# Mutating a minibinder against a histidine triad nucleotide-binding protein

The target is a histidine triad nucleotide-binding protein from the Terrabacteria group, or possibly one domain of it.

Target sequence: MIARAADAQSAPTHLHRASAPQDRTDGGRVTSTDDVATSGCLFCQIVTGEIPADKVAENDDALAFRDLNPQAPTHVLIIPKVHSPTLPELAAEQPAAAVAVLLMAREVAESEGIVDGYRIAFNNGAGAQQTVFHAHAHVLGGREFTWPPG

Starting binder: NISDYERNLIFTILIQELYLAYKRGDEEGAEEVYRLYEEVAPVLPERMVEFFEKVFEKYYRKVQQ

This is the structural model for those sequences.
């Protein structure tokens, strides 16, 4: 059942904005030249806080948050704060950001208590079922894993 | 009957379109997105339903006609 916020009224309704639109030109570091690509990117909006997430860790370079459809008892996504479509592209163009994602994966494994066995997976492209084209790592743990990996 | 991939893709599209409609001031588009979401909500995991509603509540509220 979906709880209505304040208005338990008739079935046919129109929507109204609950808050003002975000200022897209305020001079923030992430508002500049790729506004179309980043403004339509779910993970960019999670980085800015415009779309909420269940955050696990955050620093200046990367953000970790829980997957909404977990495939393991621990399933955490880690994203760079800079936008790049895939992890390999990120590594080629901004290697420090790619390293930051991997370092945060280690931090998450520690805080989640899975240091003795976890997997980090990166889906690249629609052929590997990538659905959000903002580089992200999956940290999976808390269950036995099998070989082969996929 | 819906795969995890299809579920993630549909969900991602719905959230992105809801947010984009908000940025454009496109209330009719947001109503359409919400209606489509309601059709797929029964096959979404509870956490995805809760997440969509949280995003929706942040940016929209229903109004009577």
């Amino acid at each position: 059942m979906i709880a209505r916020a304040a208005d338990a009224q008739s079935a046919p309704t129109h929507l109204h904005r609950a808050s003002a639109p975000q200022d897209r030109t305020d001079g923030g570091r992430v508002t500049s030249t790729d506004d179309v690509a980043t403004s339509g990117c779910l993970f960019c909006q999670i980085v800015t806080g415009e779309i909420p997430a269940d955050k696990v860790a955050e620093n200046d370079d990367a953000l970790a948050f829980r997957d909404l459809n977990p495939q393991a008892p621990t399933h955490v996504l880690i994203i760079p704060k800079v936008h790049s479509p895939t992890l390999p592209e990120l590594a080629a163009e901004q290697p420090a950001a790619a390293v930051a994602v991997l370092l945060m994966a280690r931090e998450v494994a520690e805080s989640e208590g899975i240091v003795d066995g976890y997997r980090i997976a990166f889906n690249n492209g629609a052929g590997a079922q990538q659905t959000v084209f903002h580089a992200h790592a999956h940290v999976l743990g808390g269950r036995e894993f099998t070989w082969p990996p996929g | 009957n819906i795969s995890d991939y299809e579920r993630n893709l549909i969900f991602t599209i719905l959230i992105q379109e809801l947010y984009l409609a908000y940025k454009r001031g496109d209330e009719e588009g947001a109503e359409e997105v919400y209606r489509l979401y309601e059709e797929v909500a029964p096959v979404l995991p509870e956490r995805m339903v809760e997440f969509f509603e949280k995003v929706f509540e942040k940016y929209y509220r229903k109004v009577q006609q």

The site consists mostly of loops. Helix 1 of the 65-residue binder meets target residues including Leu42, Gln45, Asn69 and Thr131. Helix 3 lies against the target's Ile51, Pro52 and Leu68, while the binder's tail follows the target's N-terminal region around Leu15 and His16.

All structures and binding effects here are computed, and none is measured. Each candidate is made from the best design so far, called the template, and compared with it. Mutations always refer to the binder.

## 1. p.Lys58Gln/p.Arg61Asp

The predicted effect of p.Lys58Gln/p.Arg61Asp on target binding is unfavorable. In the template, Lys58 on helix 3 hydrogen-bonds to the backbone of the target's Gly49 and Glu50, and Arg61 in the tail pairs backbone to backbone with the target's His16. The candidate cannot be placed reliably on the target, so its contacts are unknown.

Glutamine may lack the reach and charge that suit lysine to backbone carbonyls, or aspartate may disturb the tail. The two effects cannot be separated, and the starting design remains the template.

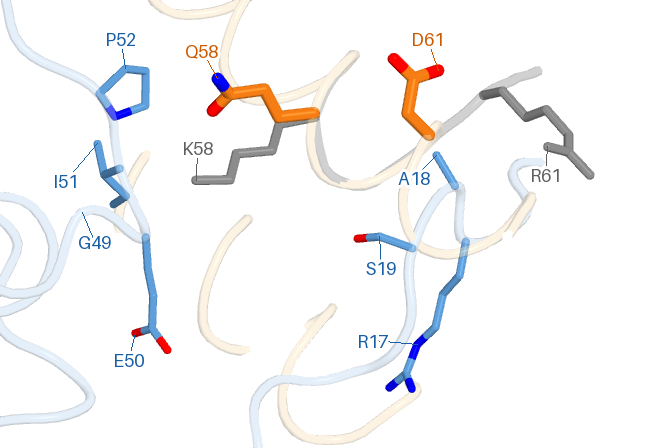
p.Lys58Gln/p.Arg61Asp laid onto the template's pose near the target's Ala18, Gly49 and Glu50, with old side chains in gray, new ones in orange and target residues in blue. The close-ups each come from a single predicted structure, whose polar contacts are dashed; a bond that most other predictions lack is treated as absent in the text.

## 2. p.Pro45Thr

The binder with p.Pro45Thr is predicted to outbind the template. Pro45, in the loop before helix 3, rests against the target's Asn69. Threonine keeps that contact and adds a hydrogen bond to the backbone of the target's Leu68. The pose shifts, and the binder's Asn8 also forms a hydrogen bond with Asn69.

Unlike proline, threonine can donate hydrogen bonds, which plausibly suits the exposed backbone of this target loop. This candidate becomes the template.

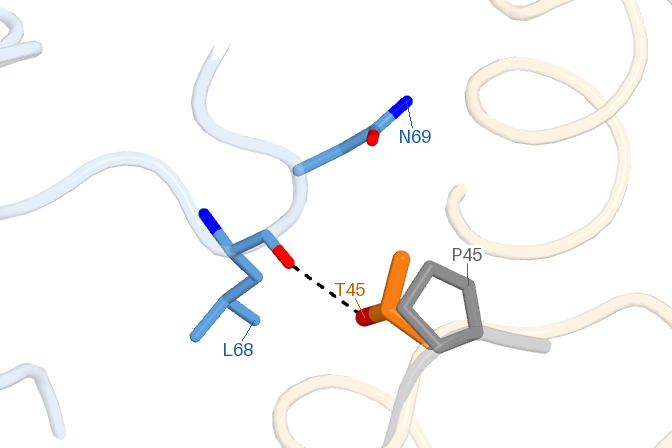
p.Pro45Thr beside the target's Leu68 and Asn69.

## 3. p.Tyr19Gln

The p.Tyr19Gln variant's computed affinity seems about the same as the template's. Tyr19 on helix 1 lies against the target's Gln45, Glu50 and Ile51 and hydrogen-bonds to Gln45 and Glu50. Glutamine retains only the Ile51 contact.

Elsewhere, the binder's Arg47 gains a hydrogen bond to the target's Asp67 backbone, and its Phe51 and Val55 reach the target's Leu42 and Ile51, respectively. The binder's Gln16 loses its bond to the target's Gly40 backbone, and contacts with the target's Ala20 and Pro52 thin out. Gains and losses may cancel. Tyr19 stays.

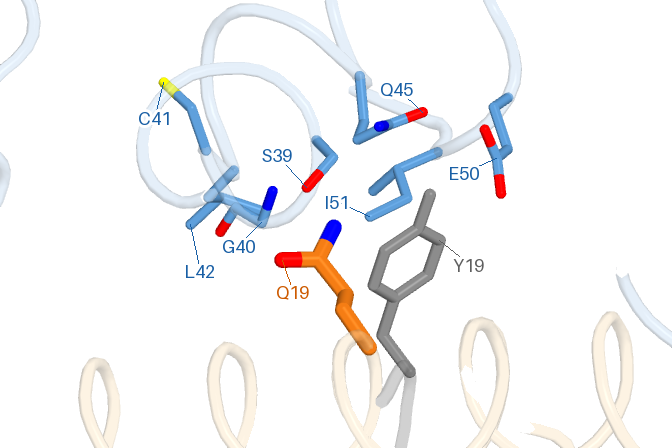
p.Tyr19Gln among the target's Leu42, Gln45, Glu50 and Ile51.

## 4. p.Arg35Phe

When p.Arg35Phe is modeled, the stability of the complex is essentially unaffected. Neither side chain at this helix 2 position touches the target consistently, so the aromatic ring probably has nothing to settle against. The binder's Val63 gains a backbone hydrogen bond with the target's His14, while its Tyr22 loses contact with the target's Ala20. The mutation is not kept.

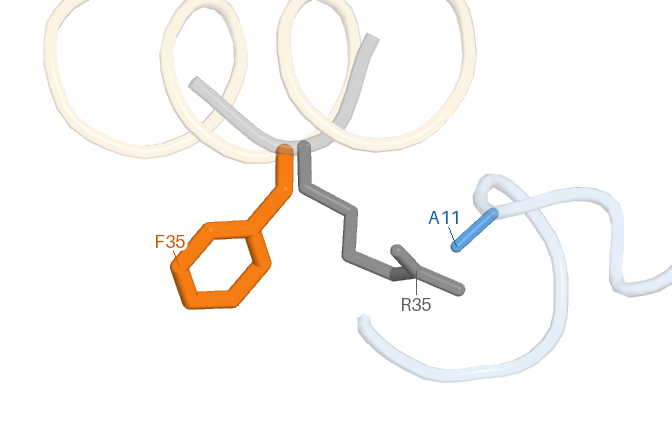
p.Arg35Phe with the target's Ala11.

## 5. p.Glu39Val

I read p.Glu39Val as neutral for predicted binding. Glu39 on helix 2 only grazes the target's Ala3, and valine makes no lasting contact. Exchanging a charge for a small hydrophobic group apparently matters little this far out on the rim. The template is unchanged.

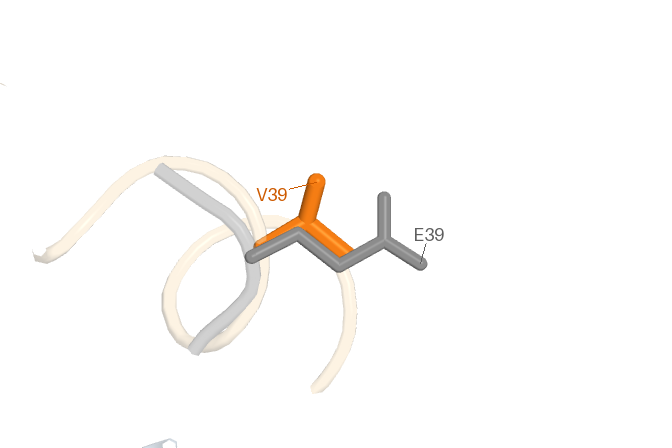
p.Glu39Val, with no target residue near enough to draw.

## 6. p.Glu31Asp

Versus the template, p.Glu31Asp is expected to bind about equally well. Glu31 on helix 2 leans on the target's Leu15. Aspartate keeps the charge but is one methylene shorter, and it no longer holds that contact. The pose shifts, and the binder's Tyr22 comes away from the target's Ala20. These contacts seem to contribute little, and Glu31 stays.

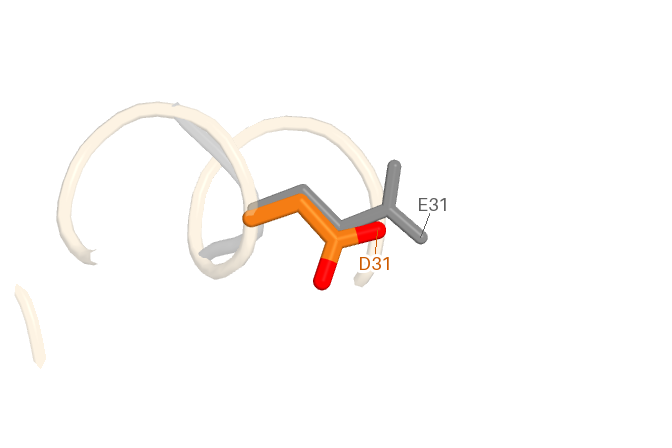
p.Glu31Asp, with the old binder laid onto the new pose and no target residue close enough to show.

## 7. p.Ala30Leu

For target binding, p.Ala30Leu has no clear predicted effect. Ala30 on helix 2 just brushes the target's Leu15. A larger hydrophobic side chain could in principle extend that contact, but leucine finds no steady partner. As the pose shifts, the binder's Tyr22 leaves the target's Ala20 and its Lys54 leaves the target's Pro52. The template keeps alanine.

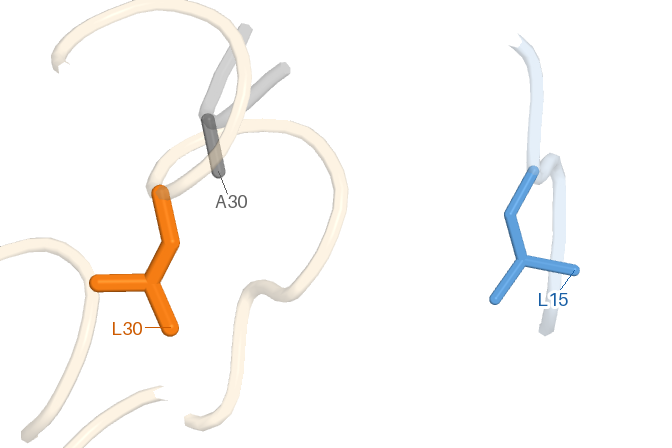
p.Ala30Leu near the target's Leu15.

## 8. p.Tyr59Phe

The binder with p.Tyr59Phe outbinds the template in the prediction. Tyr59 on helix 3 pairs through its backbone with the target's Ala18 and also hydrogen-bonds to the backbone of the target's Glu50. Phenylalanine, lacking the hydroxyl, keeps only the Ala18 pairing. The binder's Tyr19 also loses its hydrogen bond to the target's Gln45.

These losses do not explain the improvement. One possibility is that a plain ring costs less to remove from water than one carrying a hydroxyl. The candidate becomes the template.

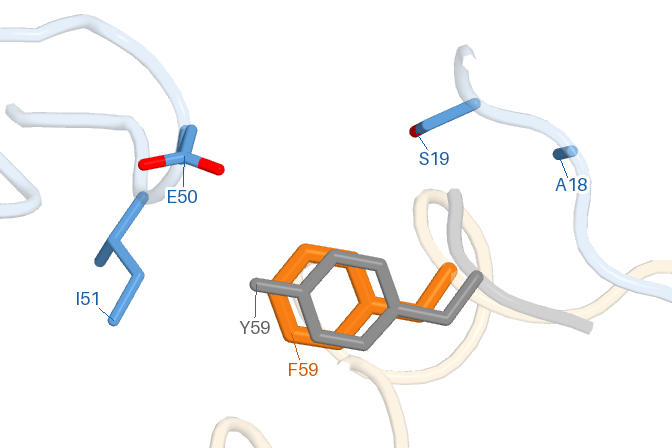
p.Tyr59Phe near the target's Ala18, Ser19, Glu50 and Ile51.

## 9. p.Phe51Arg

The p.Phe51Arg variant's predicted affinity appears far lower than the template's. The binder's Phe51, on helix 3, covers a nonpolar patch formed by the target's Ile51, Pro52 and Leu68. With arginine, no dependable binding arrangement emerges.

The likely reason is that a long, charged side chain fits this patch poorly and gives up water without finding an opposite charge. The mutation is dropped.

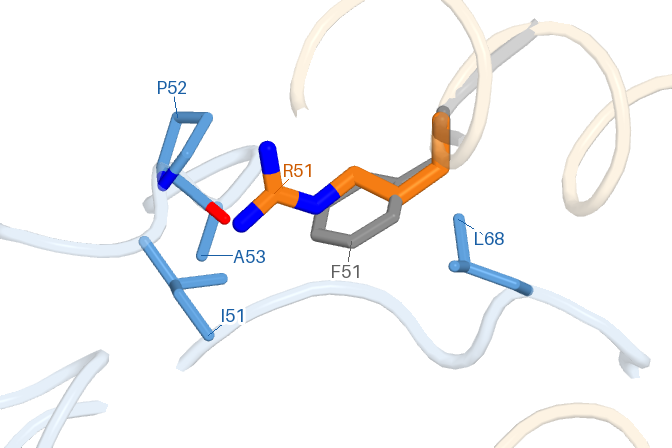
p.Phe51Arg laid onto the template's pose by the target's Ile51, Pro52, Ala53 and Leu68.

## 10. p.Asp4Ser/p.Phe51Arg

When p.Asp4Ser/p.Phe51Arg is modeled, the complex is strongly destabilized. Asp4, near the start of helix 1, hydrogen-bonds to the target's Asn69 and Gln71, and the shorter serine might not reach them. The binder's Phe51 ring is again removed from its nonpolar patch, and the binder's placement is again too uncertain to read contacts.

Arginine alone already causes a large predicted loss, so this shows only that serine does not rescue it. Neither mutation is kept.

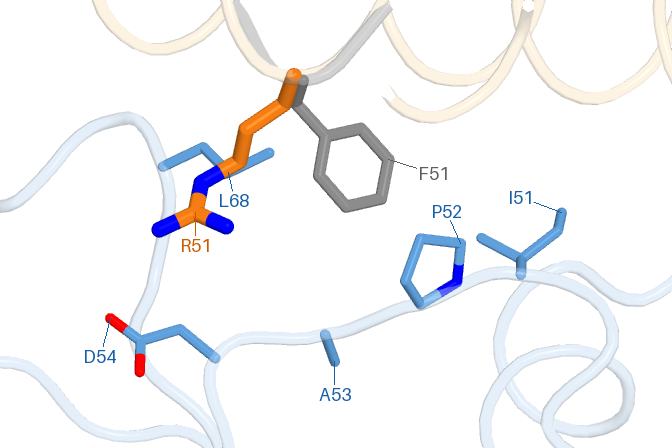
p.Phe51Arg in this candidate, laid onto the template's pose by the target's Ile51, Pro52, Asp54 and Leu68.

## 11. p.Val55Ala

As I see it, p.Val55Ala is a large loss for predicted binding. Val55, one turn along helix 3 from the binder's Phe51, sits against the target's Pro52. Alanine makes no stable contact, and the pose shifts. The binder's Tyr22 loses its packing against the target's Arg17, its Glu27 leaves the target's Leu15, and its Phe59 no longer pairs with the target's Ala18 backbone.

Valine's branched side chain probably helps seat helix 3 on the proline ring, which would explain why a small deletion has such wide effects. Val55 stays.

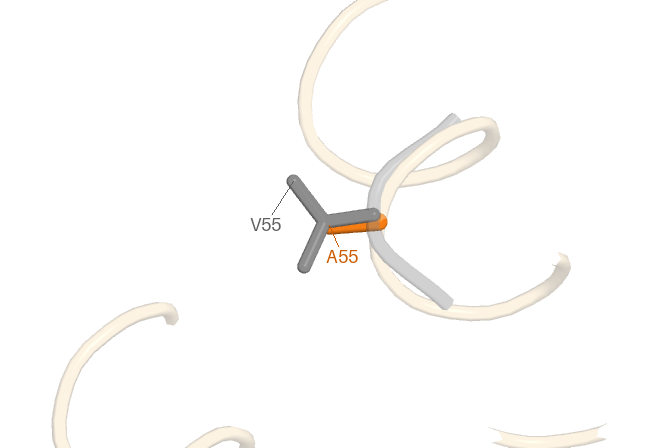
p.Val55Ala, with the old binder laid onto the new pose and no target residue within drawing range.

## 12. p.Glu27Lys

Compared with the template, p.Glu27Lys is predicted to bind about as well. Glu27 on helix 2 touches the target's Leu15, whereas lysine has no regular contact. The pose shifts, separating the binder's Tyr22, Phe59 and Tyr60 from their respective contacts with the target's Arg17, Ala18 and Leu15.

Much the same contacts disappear with p.Val55Ala. Their loss is tolerated here, which suggests that the damage in that candidate comes mainly from the gap at the target's Pro52. The template is unchanged.

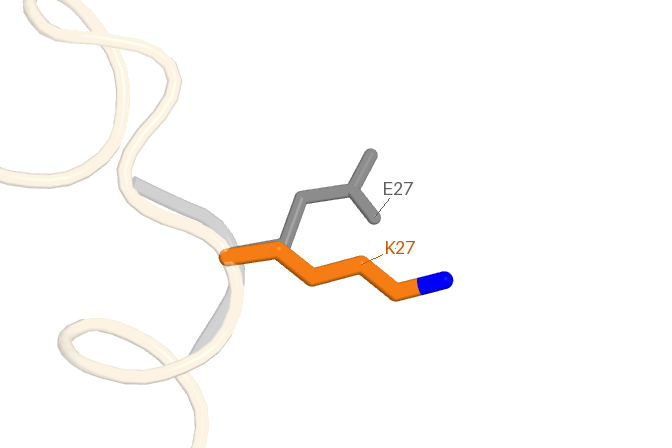
p.Glu27Lys, with the old binder laid onto the new pose and no target residue near enough to appear.

## 13. p.Asp4Asn/p.Phe51His

The predicted effect of p.Asp4Asn/p.Phe51His on target binding is favorable. Asn4 preserves aspartate's hydrogen bonds to the target's Asn69 and Gln71 without the charge. His51 gives up phenylalanine's packing against the target's Ile51 and Pro52, but stays on Leu68 and hydrogen-bonds to the Pro52 backbone. The binder's Tyr60 also gains contact with the target's Arg17.

Histidine is compact, flat and often neutral, so it may supply a donor where arginine cannot be accommodated. Neither mutation is tested alone, and the credit belongs to the pair. Both enter the template.

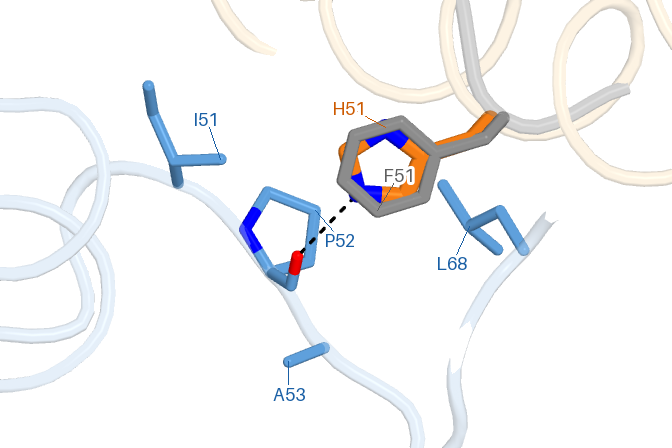
p.Phe51His beside the target's Ile51, Pro52, Ala53 and Leu68.

## 14. p.Phe11Tyr/p.Arg61Pro

The binder with p.Phe11Tyr/p.Arg61Pro is expected to outbind the template. On helix 1, Tyr11 lies against the target's Leu68 just as phenylalanine does. In the tail, Pro61 rests on the target's Ala18, replacing arginine's packing and backbone hydrogen bond with the target's His16. The binder's Val55 and Phe59 both gain contact with the target's Ile51, while its Tyr22 loses a hydrogen bond to the target's Ser19.

Proline may stiffen the tail, and the added nonpolar contact around helix 3 may help, but the mutations' separate contributions are unknown. Both are carried forward.

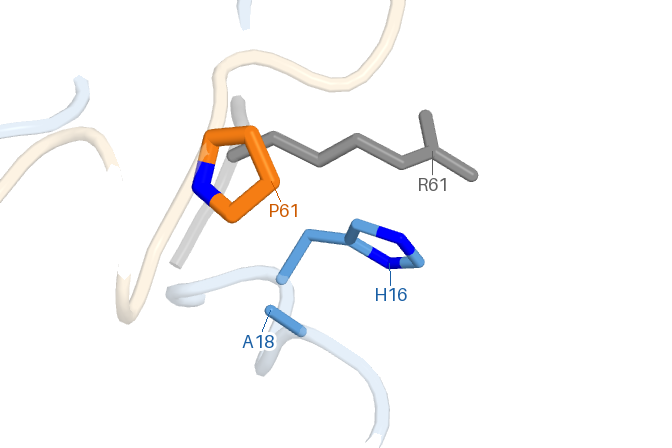
p.Arg61Pro beside the target's His16 and Ala18.

## 15. p.Glu38Asp

The p.Glu38Asp variant seems to have about the same predicted affinity as the template. Neither acid at this helix 2 position engages the target steadily, so shortening the side chain presumably leaves the interface as it is. Glu38 stays.

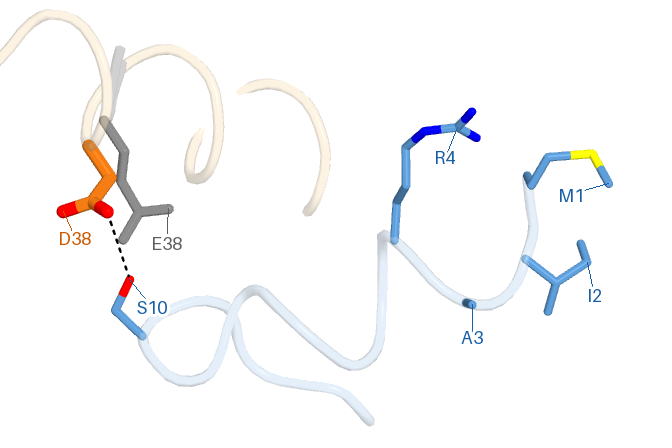
p.Glu38Asp with the target's Met1, Ile2, Ala3, Arg4 and Ser10.

## 16. p.Leu20Met

Modeling p.Leu20Met leaves the complex about as stable as before. Leu20 on helix 1 makes only glancing contact with the target's Ser39, and so does methionine. A more flexible hydrophobic side chain apparently finds nothing more to hold at this polar edge. The mutation is not kept.

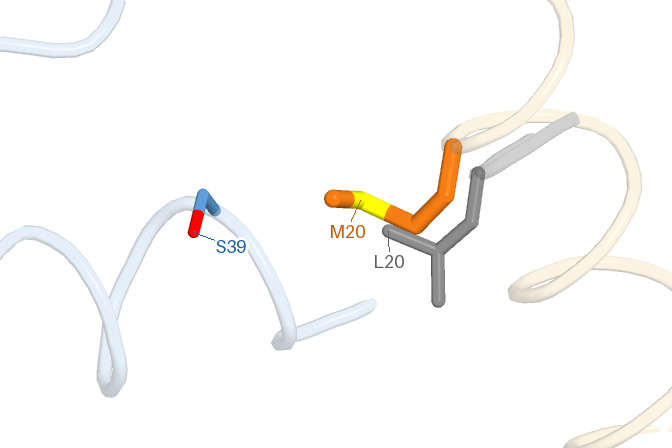
p.Leu20Met next to the target's Ser39.

## The resulting design

The best design is candidate 14, which carries p.Asp4Asn/p.Phe11Tyr/p.Pro45Thr/p.Phe51His/p.Tyr59Phe/p.Arg61Pro. Its predicted binding is far better than that of the starting design, and its interface is modeled with confidence.

Final binder: NISNYERNLIYTILIQELYLAYKRGDEEGAEEVYRLYEEVAPVLTERMVEHFEKVFEKFYPKVQQ

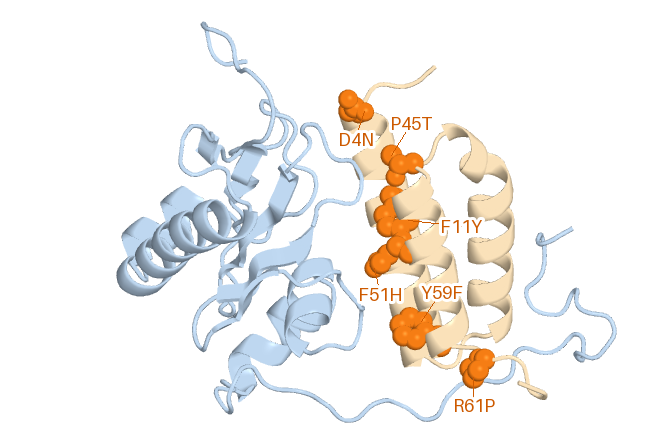
The whole final complex, with the target in pale blue, the binder in pale orange and side chains that differ from the start as orange spheres.

## What this target wants

The predictions favor a helix 3 seated closely on the target's Ile51, Pro52 and Leu68. Binder position 55 appears to need nonpolar bulk such as valine. Position 51 suits a ring, either phenylalanine or, alongside Asn4, histidine. At position 59, phenylalanine is preferred to tyrosine.

Along the target's loop from Leu68 to Gln71, the predictions favor hydrogen-bonding partners. Binder Thr45 has the clearest support, with Asn4 and Asn8 bonding nearby. The binder's Tyr11 and Pro61 are favored as a pair. Its Lys58 bonds to the target's Gly49 and Glu50 backbone, though its importance is never isolated.

The changes predicted to hurt are arginine at binder position 51, alanine at 55, and Gln58 combined with Asp61. The substitutions tried on helix 2 and at positions 19 and 20 make little difference. Overall, the predictions favor keeping the nonpolar patch covered, keeping charge off it, and meeting the neighboring backbone with compact hydrogen-bond donors.